# Reviewing a minibinder for a TIGR04076 family protein

The target is a TIGR04076 family protein, or possibly one domain of it.

Target sequence: MTLKALEKGAFQLYDLKVIVVVPDGTPDVTPSTLLPCNAYLNDSFELRGELLFLPPGQGMSIYSIGSVLPLLAAKQRVTQPNDWMSYDADVACPDPLCPSRLRIKRTAIRTFYPDGSQEVEQLQSDVESQGQGEVVDVRK

Starting binder sequence: GIDEEIEILNGILSKAAREVVQTSNEINENMQQQLKEDSEENREEIRRKQRILMKLLVLMLALGQRIHQLLKMR

Predicted structure:
Amino acid sequence: MTLKALEKGAFQLYDLKVIVVVPDGTPDVTPSTLLPCNAYLNDSFELRGELLFLPPGQGMSIYSIGSVLPLLAAKQRVTQPNDWMSYDADVACPDPLCPSRLRIKRTAIRTFYPDGSQEVEQLQSDVESQGQGEVVDVRK
Amino acid sequence: GIDEEIEILNGILSKAAREVVQTSNEINENMQQQLKEDSEENREEIRRKQRILMKLLVLMLALGQRIHQLLKMR
């Protein structure tokens, strides 16, 4: 993703999604399995700009949220491409009995303009760095 | 100016964030080892890392707030 030159007074933040995942090969975990941290596989929440959104009816452990909350402020900021924050991060669940990880993904670039307007550009999937964008699925 | 302060604070926050992720994962590994075999040495290491993690998280929260304020003030 190439960031554009911004007008004076504008700034950018990444939108984020935090997703409950398990390491590959973790036995006996399906989307219907209640994890020790009281979450299910693929439970998630998002940051859109500075706002946090949960899917309607879905909970998330406050201990899980608390463990990653300071990291979200860091992951939102524009970094150099070679900075480790440019990549997805997996953070261990704070429950020592839980095999899950919290995956923090950058999902969009949000530009805030001095007039209060915002502009959002969605990022491609995790394979975007492997291709030049020639593989764009426009079937919708 | 404001832009220079933002860049300095971003650098500090980036380093702290890396250390938080690394320390959190190490604590998890130490705790899993503790479940297999109780060790006073390992319990003390967990406590030491937890203290470091707490300080880093507090620092990161403060830095994130300050950087956000500066971005709004530009």

Every structure and binding outcome described here comes from computation, not from experiment.

## Leu13 to Glu and Asn28 to His

In the binder's first helix, Leu13 rests against target Ala74 and Arg77, and Asn28 against target Ala92. With both replaced, the candidate is predicted to bind much more tightly and becomes the working design.

Glu13 keeps the packing and adds a salt bridge to Arg77. His28 still meets Ala92 and hydrogen-bonds to the target backbone at Cys93, Asp95 and Cys98. Both plausibly help by adding polar partners to existing packing, but their contributions cannot be separated.

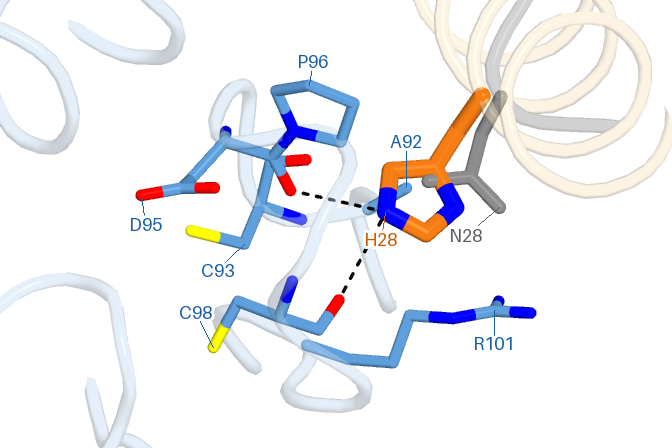
Asn28 to His, with the old side chain gray, the new one orange, and target residues including Ala92, Cys93, Asp95 and Cys98 blue. In every panel, a dashed line is a polar contact in that particular model; the discussion ignores those that don't recur across predictions.

## Leu57 to Thr and Met60 to Leu

On the second helix, Leu57 and Met60 both touch target Pro70, and Met60 also reaches target Leu71. The predicted effect is positive, and both substitutions carry forward.

Each new residue touches only Pro70, and binder Lys72 loses its salt bridge to target Glu50. These contacts do not explain the gain.

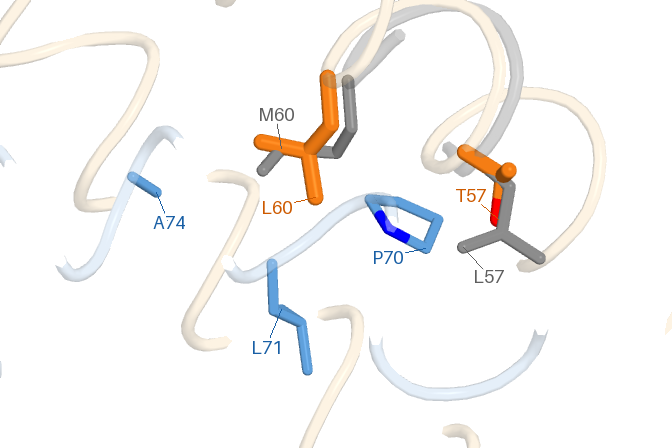
Leu57 to Thr and Met60 to Leu, beside target Pro70, Leu71 and Ala74.

## Glu13 to Phe and Leu71 to Tyr

Binder Glu13 pairs with target Arg77, while binder Leu71 lies against target Phe11. This candidate comes out far behind in the prediction and is set aside.

Phe13 adds contact with target Ala73, and Tyr71 with target Leu13. However, the salt bridge disappears, as does a hydrogen bond from the backbone of binder Gly64 to Arg77. Extra packing apparently cannot replace those interactions, though the tyrosine may carry its own cost.

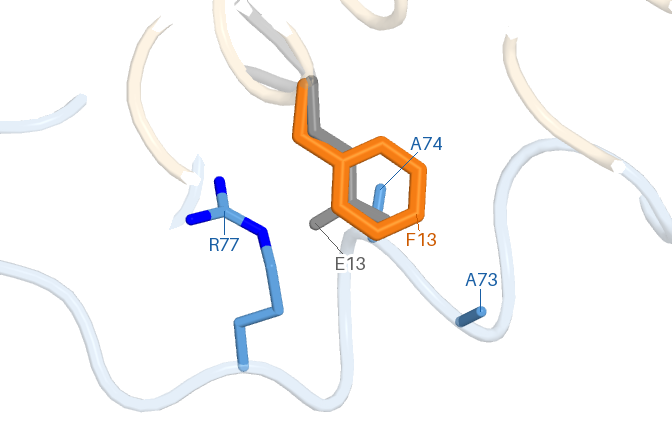
Glu13 to Phe, with target Ala73, Ala74 and Arg77.

## Glu13 to Arg and Ile67 to Leu

Both original residues contact target Arg77, Glu13 with a salt bridge and Ile67 by packing from the second helix. The modelled interaction gets much weaker, so the working design stands.

Arg13 puts a positive charge beside the positive Arg77, and Leu67 makes no consistent target contact. Repulsion probably compounds the lost packing.

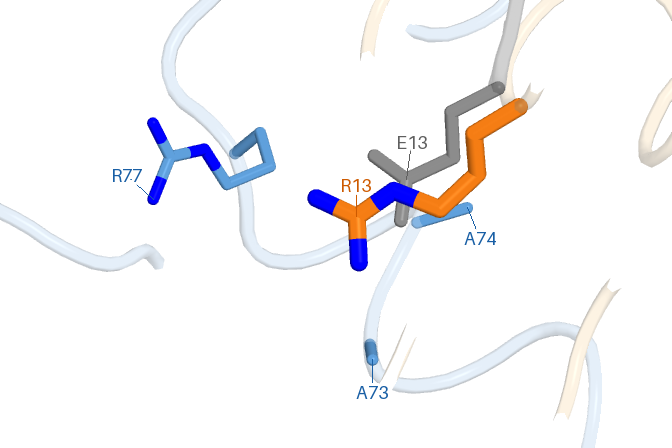
Glu13 to Arg, near target Ala74 and Arg77.

## Glu13 to Gln and Arg18 to Lys

Here the binder's Glu13, the partner of target Arg77, changes along with Arg18, which leans on target Trp84. The candidate is predicted to bind more weakly and is not kept.

Lys18 preserves the Trp84 contact, whereas Gln13 retains only target Ala74. Glutamine is close to glutamate in shape but neutral, which suggests that the charge matters, although a cost from Lys18 is not excluded.

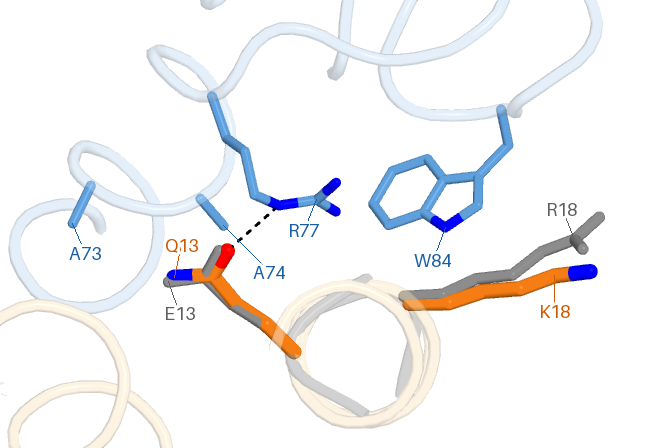
Glu13 to Gln and Arg18 to Lys, with target Ala74, Arg77 and Trp84.

## Val20 to Ile and Leu71 to Tyr

Binder Val20, midway along the first helix, touches target Leu71; the binder's own Leu71 touches target Phe11. The predicted effect is strongly negative, and neither substitution stays.

Ile20 keeps its contact, and Tyr71 extends to target Leu13 and Arg77, so the contacts offer no clear cause. Tyr71 has now appeared in two much weaker predictions, making it a suspect without isolating it.

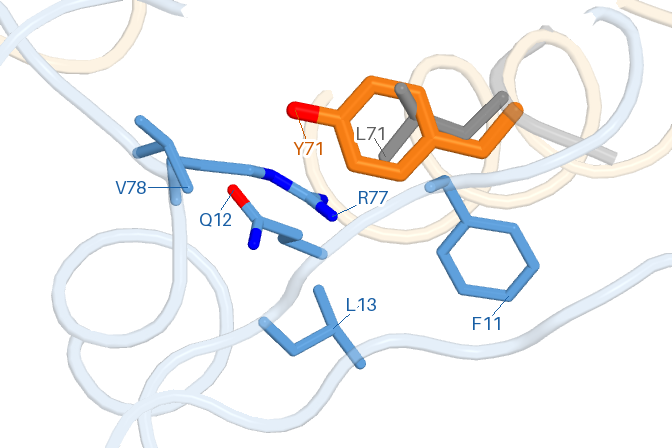
Binder Leu71 to Tyr, among target Phe11, Leu13 and Arg77.

## Asn10 to Asp and Leu61 to Ile

Asn10 on the first helix only grazes target Arg77 and Val78, while Leu61 on the second meets target Pro70. Predicted binding is essentially unchanged, and the working design is retained.

Asp10 merely brushes Arg77 without forming a salt bridge, and Ile61 still meets Pro70. An acid near the arginine probably needs suitable placement to be useful.

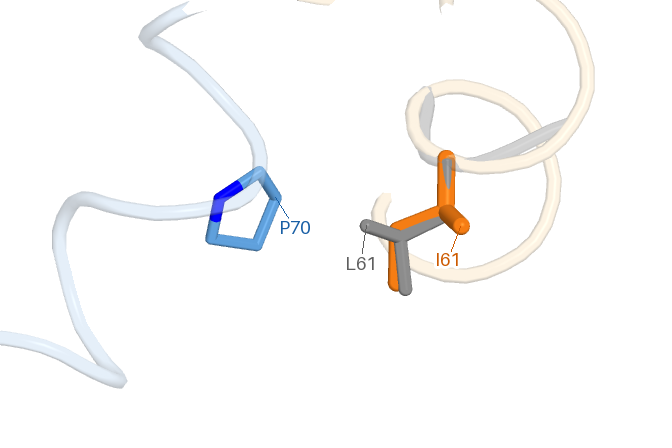
Leu61 to Ile, next to target Pro70.

## Leu60 to Glu, Ile67 to Ser and Leu71 to Ile

These second-helix residues contact target Pro70, Arg77 and Phe11, respectively. Replacing all three leaves the candidate far behind in the prediction, and it is dropped.

Glu60 and Ile71 keep their partners, but Ser67 scarcely reaches Arg77. Likely costs are that lost packing and a charge placed against the nonpolar proline ring. The salt bridge from binder Lys72 to target Glu50 returns without rescuing the candidate.

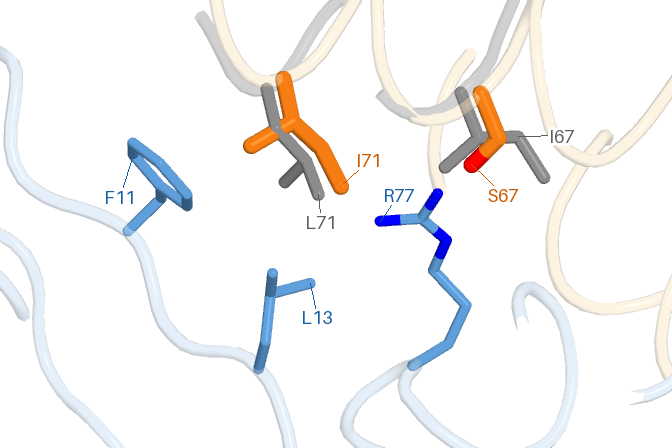
Ile67 to Ser and Leu71 to Ile, with target Phe11, Leu13 and Arg77.

## Val21 to Lys and Asn25 to Lys

On the first helix, Val21 sits among target Leu71, Trp84 and Val91, and Asn25 hydrogen-bonds to the target backbone at Asp90 and Ala92. With two lysines the modelled interaction gets much weaker, and both are discarded.

Lys21 gains a salt bridge to target Asp88 and a bond to the Asp90 backbone, but leaves Leu71 and Val91. Lys25 finds no lasting partner. The new charge pair seems a poor exchange for hydrophobic packing and asparagine's short-range hydrogen bonds.

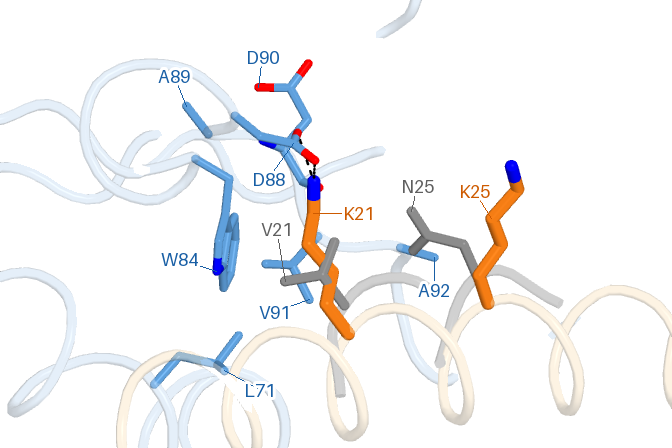
Val21 to Lys and Asn25 to Lys, with target Trp84, Asp88, Asp90, Val91 and Ala92.

## Ala17 to Leu, Leu60 to Met and Arg74 to Glu

Binder Ala17 faces target Trp84, Leu60 meets target Pro70, and the terminal Arg74 lightly touches target Gly9. This combination is predicted to bind far more weakly and is not adopted.

Leu17 also reaches target Leu71, Ala74 and Met85, but binder Ser14 loses its hydrogen bonds to target Asp83 and Trp84. Met60 and Glu74 keep their predecessors' contacts. One plausible reading is that bulk at position 17 displaces Ser14, a helical turn away.

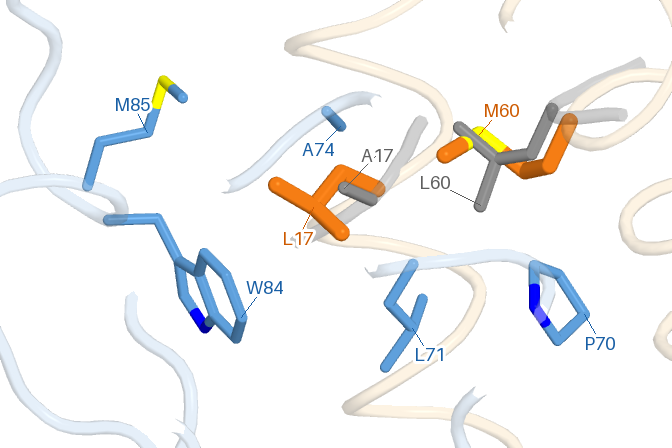
Ala17 to Leu and Leu60 to Met, with target Pro70, Leu71, Ala74, Trp84 and Met85.

## Ser24 to Ile and Leu63 to Trp

Both binder residues make only marginal contact, Ser24 with target Val91 and Leu63 with target Arg77. The predicted effect is negative, leaving the working design in place.

Ile24 now packs against Val91, while Trp63 remains peripheral. Binder His28 gains contact with target Pro96 and loses its bonds to target Asp95 and Cys98, but whether that shift causes the decline is unclear.

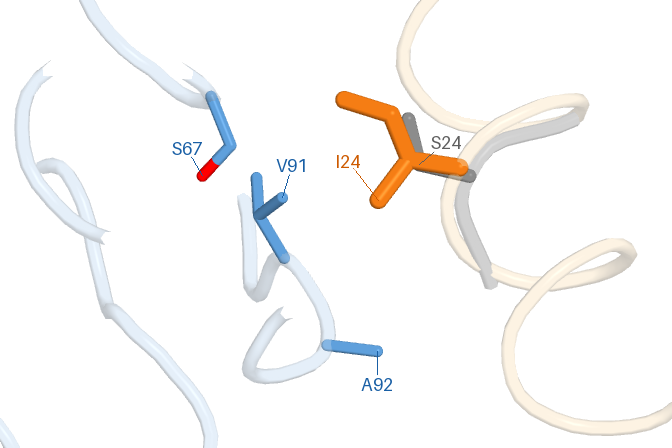
Ser24 to Ile, near target Ser67, Val91 and Ala92.

## Val20 to Tyr, Met54 to Glu and Gly64 to Ala

Binder Val20 touches target Leu71. On the second helix, Met54 has no regular target partner, and the Gly64 backbone hydrogen-bonds to target Arg77. The candidate comes out ahead in the prediction, and all three substitutions enter the working design.

Tyr20 spans target Pro70 and Leu71 and hydrogen-bonds to the backbone of target Ser67; binder Leu35 also picks up target Leu97. Contacts at positions 54 and 64 are unchanged, so tyrosine's ring and hydroxyl are a likely, though unisolated, source of the gain. Binder His28 again loses its bonds to target Asp95 and Cys98, suggesting that they are dispensable.

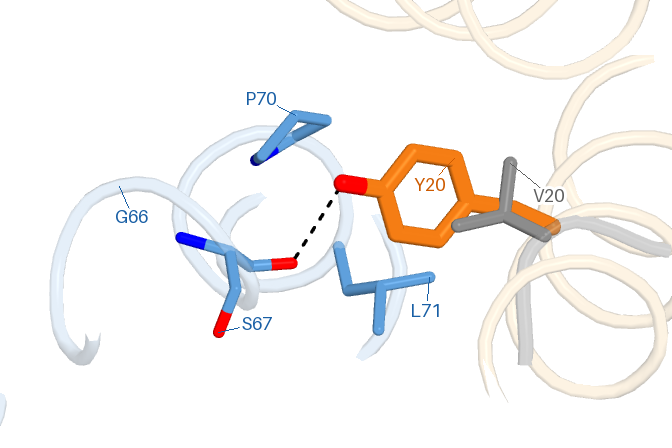
Val20 to Tyr, with target Gly66, Ser67, Pro70 and Leu71.

## Glu13 to Asp, Ala17 to Arg and Tyr20 to Arg

Along the first helix, Glu13 engages target Arg77, Ala17 target Trp84, and Tyr20 target Ser67, Pro70 and Leu71. The modelled interaction gets far weaker, and the candidate is rejected.

The binder cannot be placed reliably, so its new contacts are unknown. Two large, charged arginines may suit this mostly hydrophobic patch poorly, and aspartate may be too short for the salt bridge.

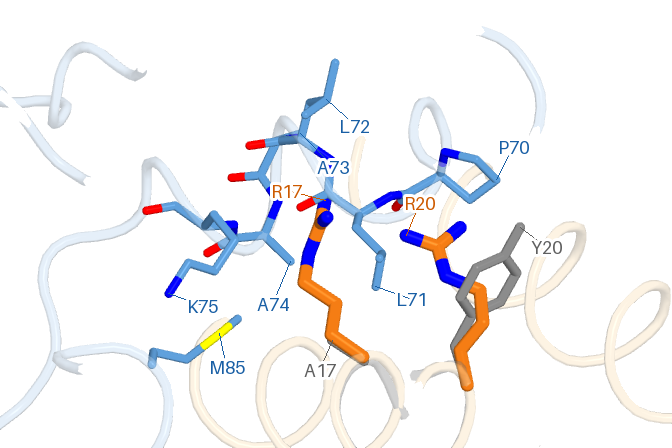
Ala17 to Arg and Tyr20 to Arg, laid onto the working design's pose near target Pro70, Leu71, Ala74 and Met85.

## Glu13 to Met and Val21 to Glu

Binder Glu13 contacts target Ala74 and Arg77, and Val21 nestles against target Leu71, Trp84 and Val91. The predicted effect is large and negative, so neither substitution is retained.

Met13 touches only Ala74. Glu21 meets target Trp84 and Ala89 but gives up Leu71 and Val91. The swap probably mismatches both sites, taking an acid from a positive partner and putting one among nonpolar groups.

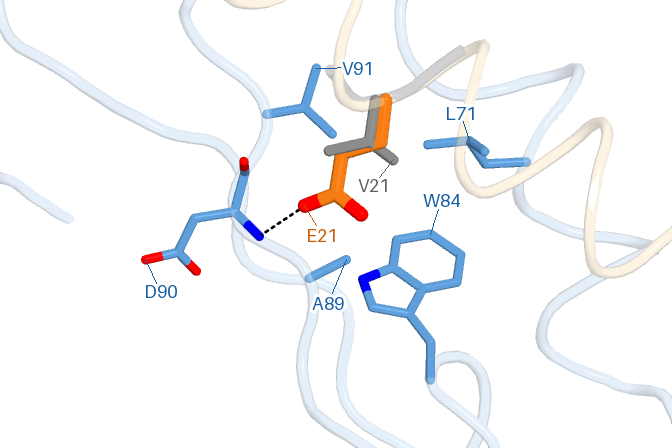
Val21 to Glu, with target Leu71, Trp84, Ala89 and Val91.

## Ala17 to Trp and Val21 to Trp

These compact binder residues lie one turn apart, both against target Trp84. The double tryptophan candidate is predicted to bind much more weakly and goes no further.

Trp17 makes broad contact, including target Leu71, Met85 and Ala89, while Trp21 trades valine's packing for a bond to the backbone of target Asp90. As with Leu17, binder Ser14 loses its hydrogen bonds, which supports the idea that space here is limited.

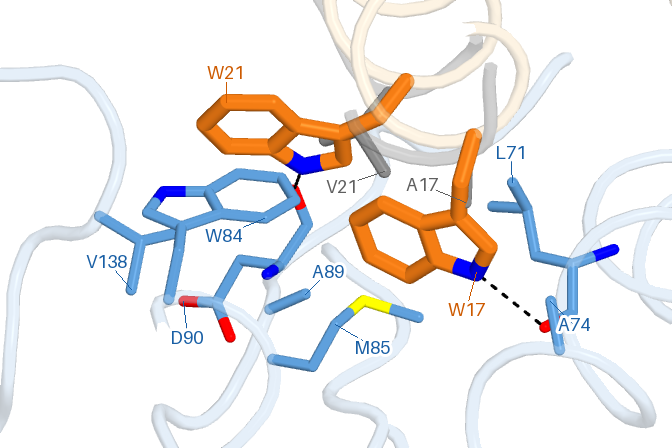
Ala17 to Trp and Val21 to Trp, among target Leu71, Trp84, Met85, Ala89 and Asp90.

## Glu13 to Tyr and His28 to Leu

Binder Glu13 bridges to target Arg77, while His28 touches target Ala92 and Pro96 and bonds to the Cys93 backbone. In the prediction this pair of substitutions comes out far behind, and the working design holds.

Tyr13 bonds to the target backbone at Pro70 and Ala74 but leaves Arg77, and Leu28 keeps only Pro96. Binder Ser14 and Asn25 also lose some hydrogen bonding. Removing both polar anchors may loosen the helix between them.

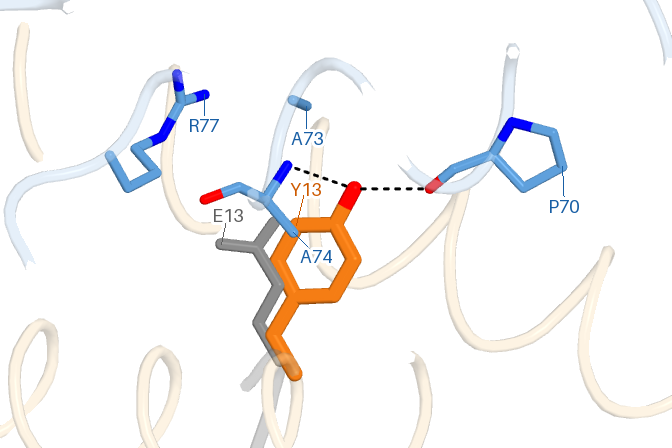
Glu13 to Tyr, with target Pro70, Ala73, Ala74 and Arg77.

## The resulting design and what the target favors

The best design carries Leu13 to Glu, Val20 to Tyr, Asn28 to His, Met54 to Glu, Leu57 to Thr, Met60 to Leu and Gly64 to Ala. It is predicted to bind much more tightly than the start, with a confidently modelled interface.

Final binder sequence: GIDEEIEILNGIESKAAREYVQTSNEIHENMQQQLKEDSEENREEIRRKQRILEKLTVLLLALAQRIHQLLKMR

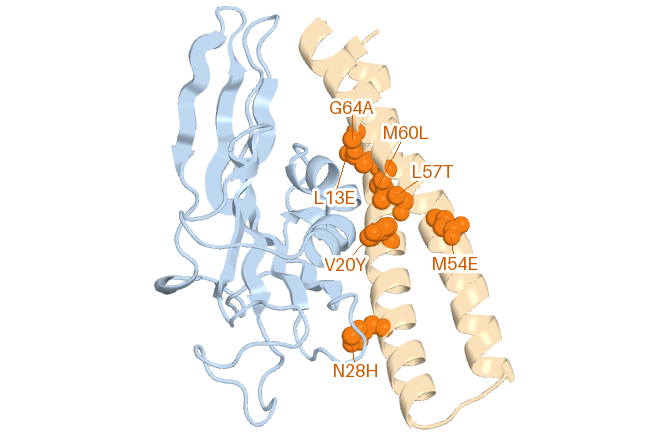
The final complex, with the target pale blue, the binder pale orange and side chains that differ from the start as orange spheres.

On the binder's first helix, the predictions favor polar anchors around a hydrophobic center. Glu13 pairs with target Arg77, and Ser14 bonds to target Asp83 and Trp84. Further along, Asn25 and His28 bond to the target backbone from Asp90 to Cys93. Between them, small Ala17 and nonpolar Val21 fit against target Trp84, while Tyr20 covers target Pro70 and Leu71 and reaches Ser67.

On the second helix, they favor moderately sized, uncharged side chains: Thr57 and Leu60 against target Pro70, Ile67 against target Arg77, and Leu71 against target Phe11.

The predictions disfavor removing or reversing the charge at binder position 13, adding bulk at 17, placing charge or a large ring at 21, and giving up the hydrogen bonds at 25 and 28 or the packing at 67. Tyrosine at 71 is also suspect. Because every candidate combines substitutions, each single-position preference remains an inference.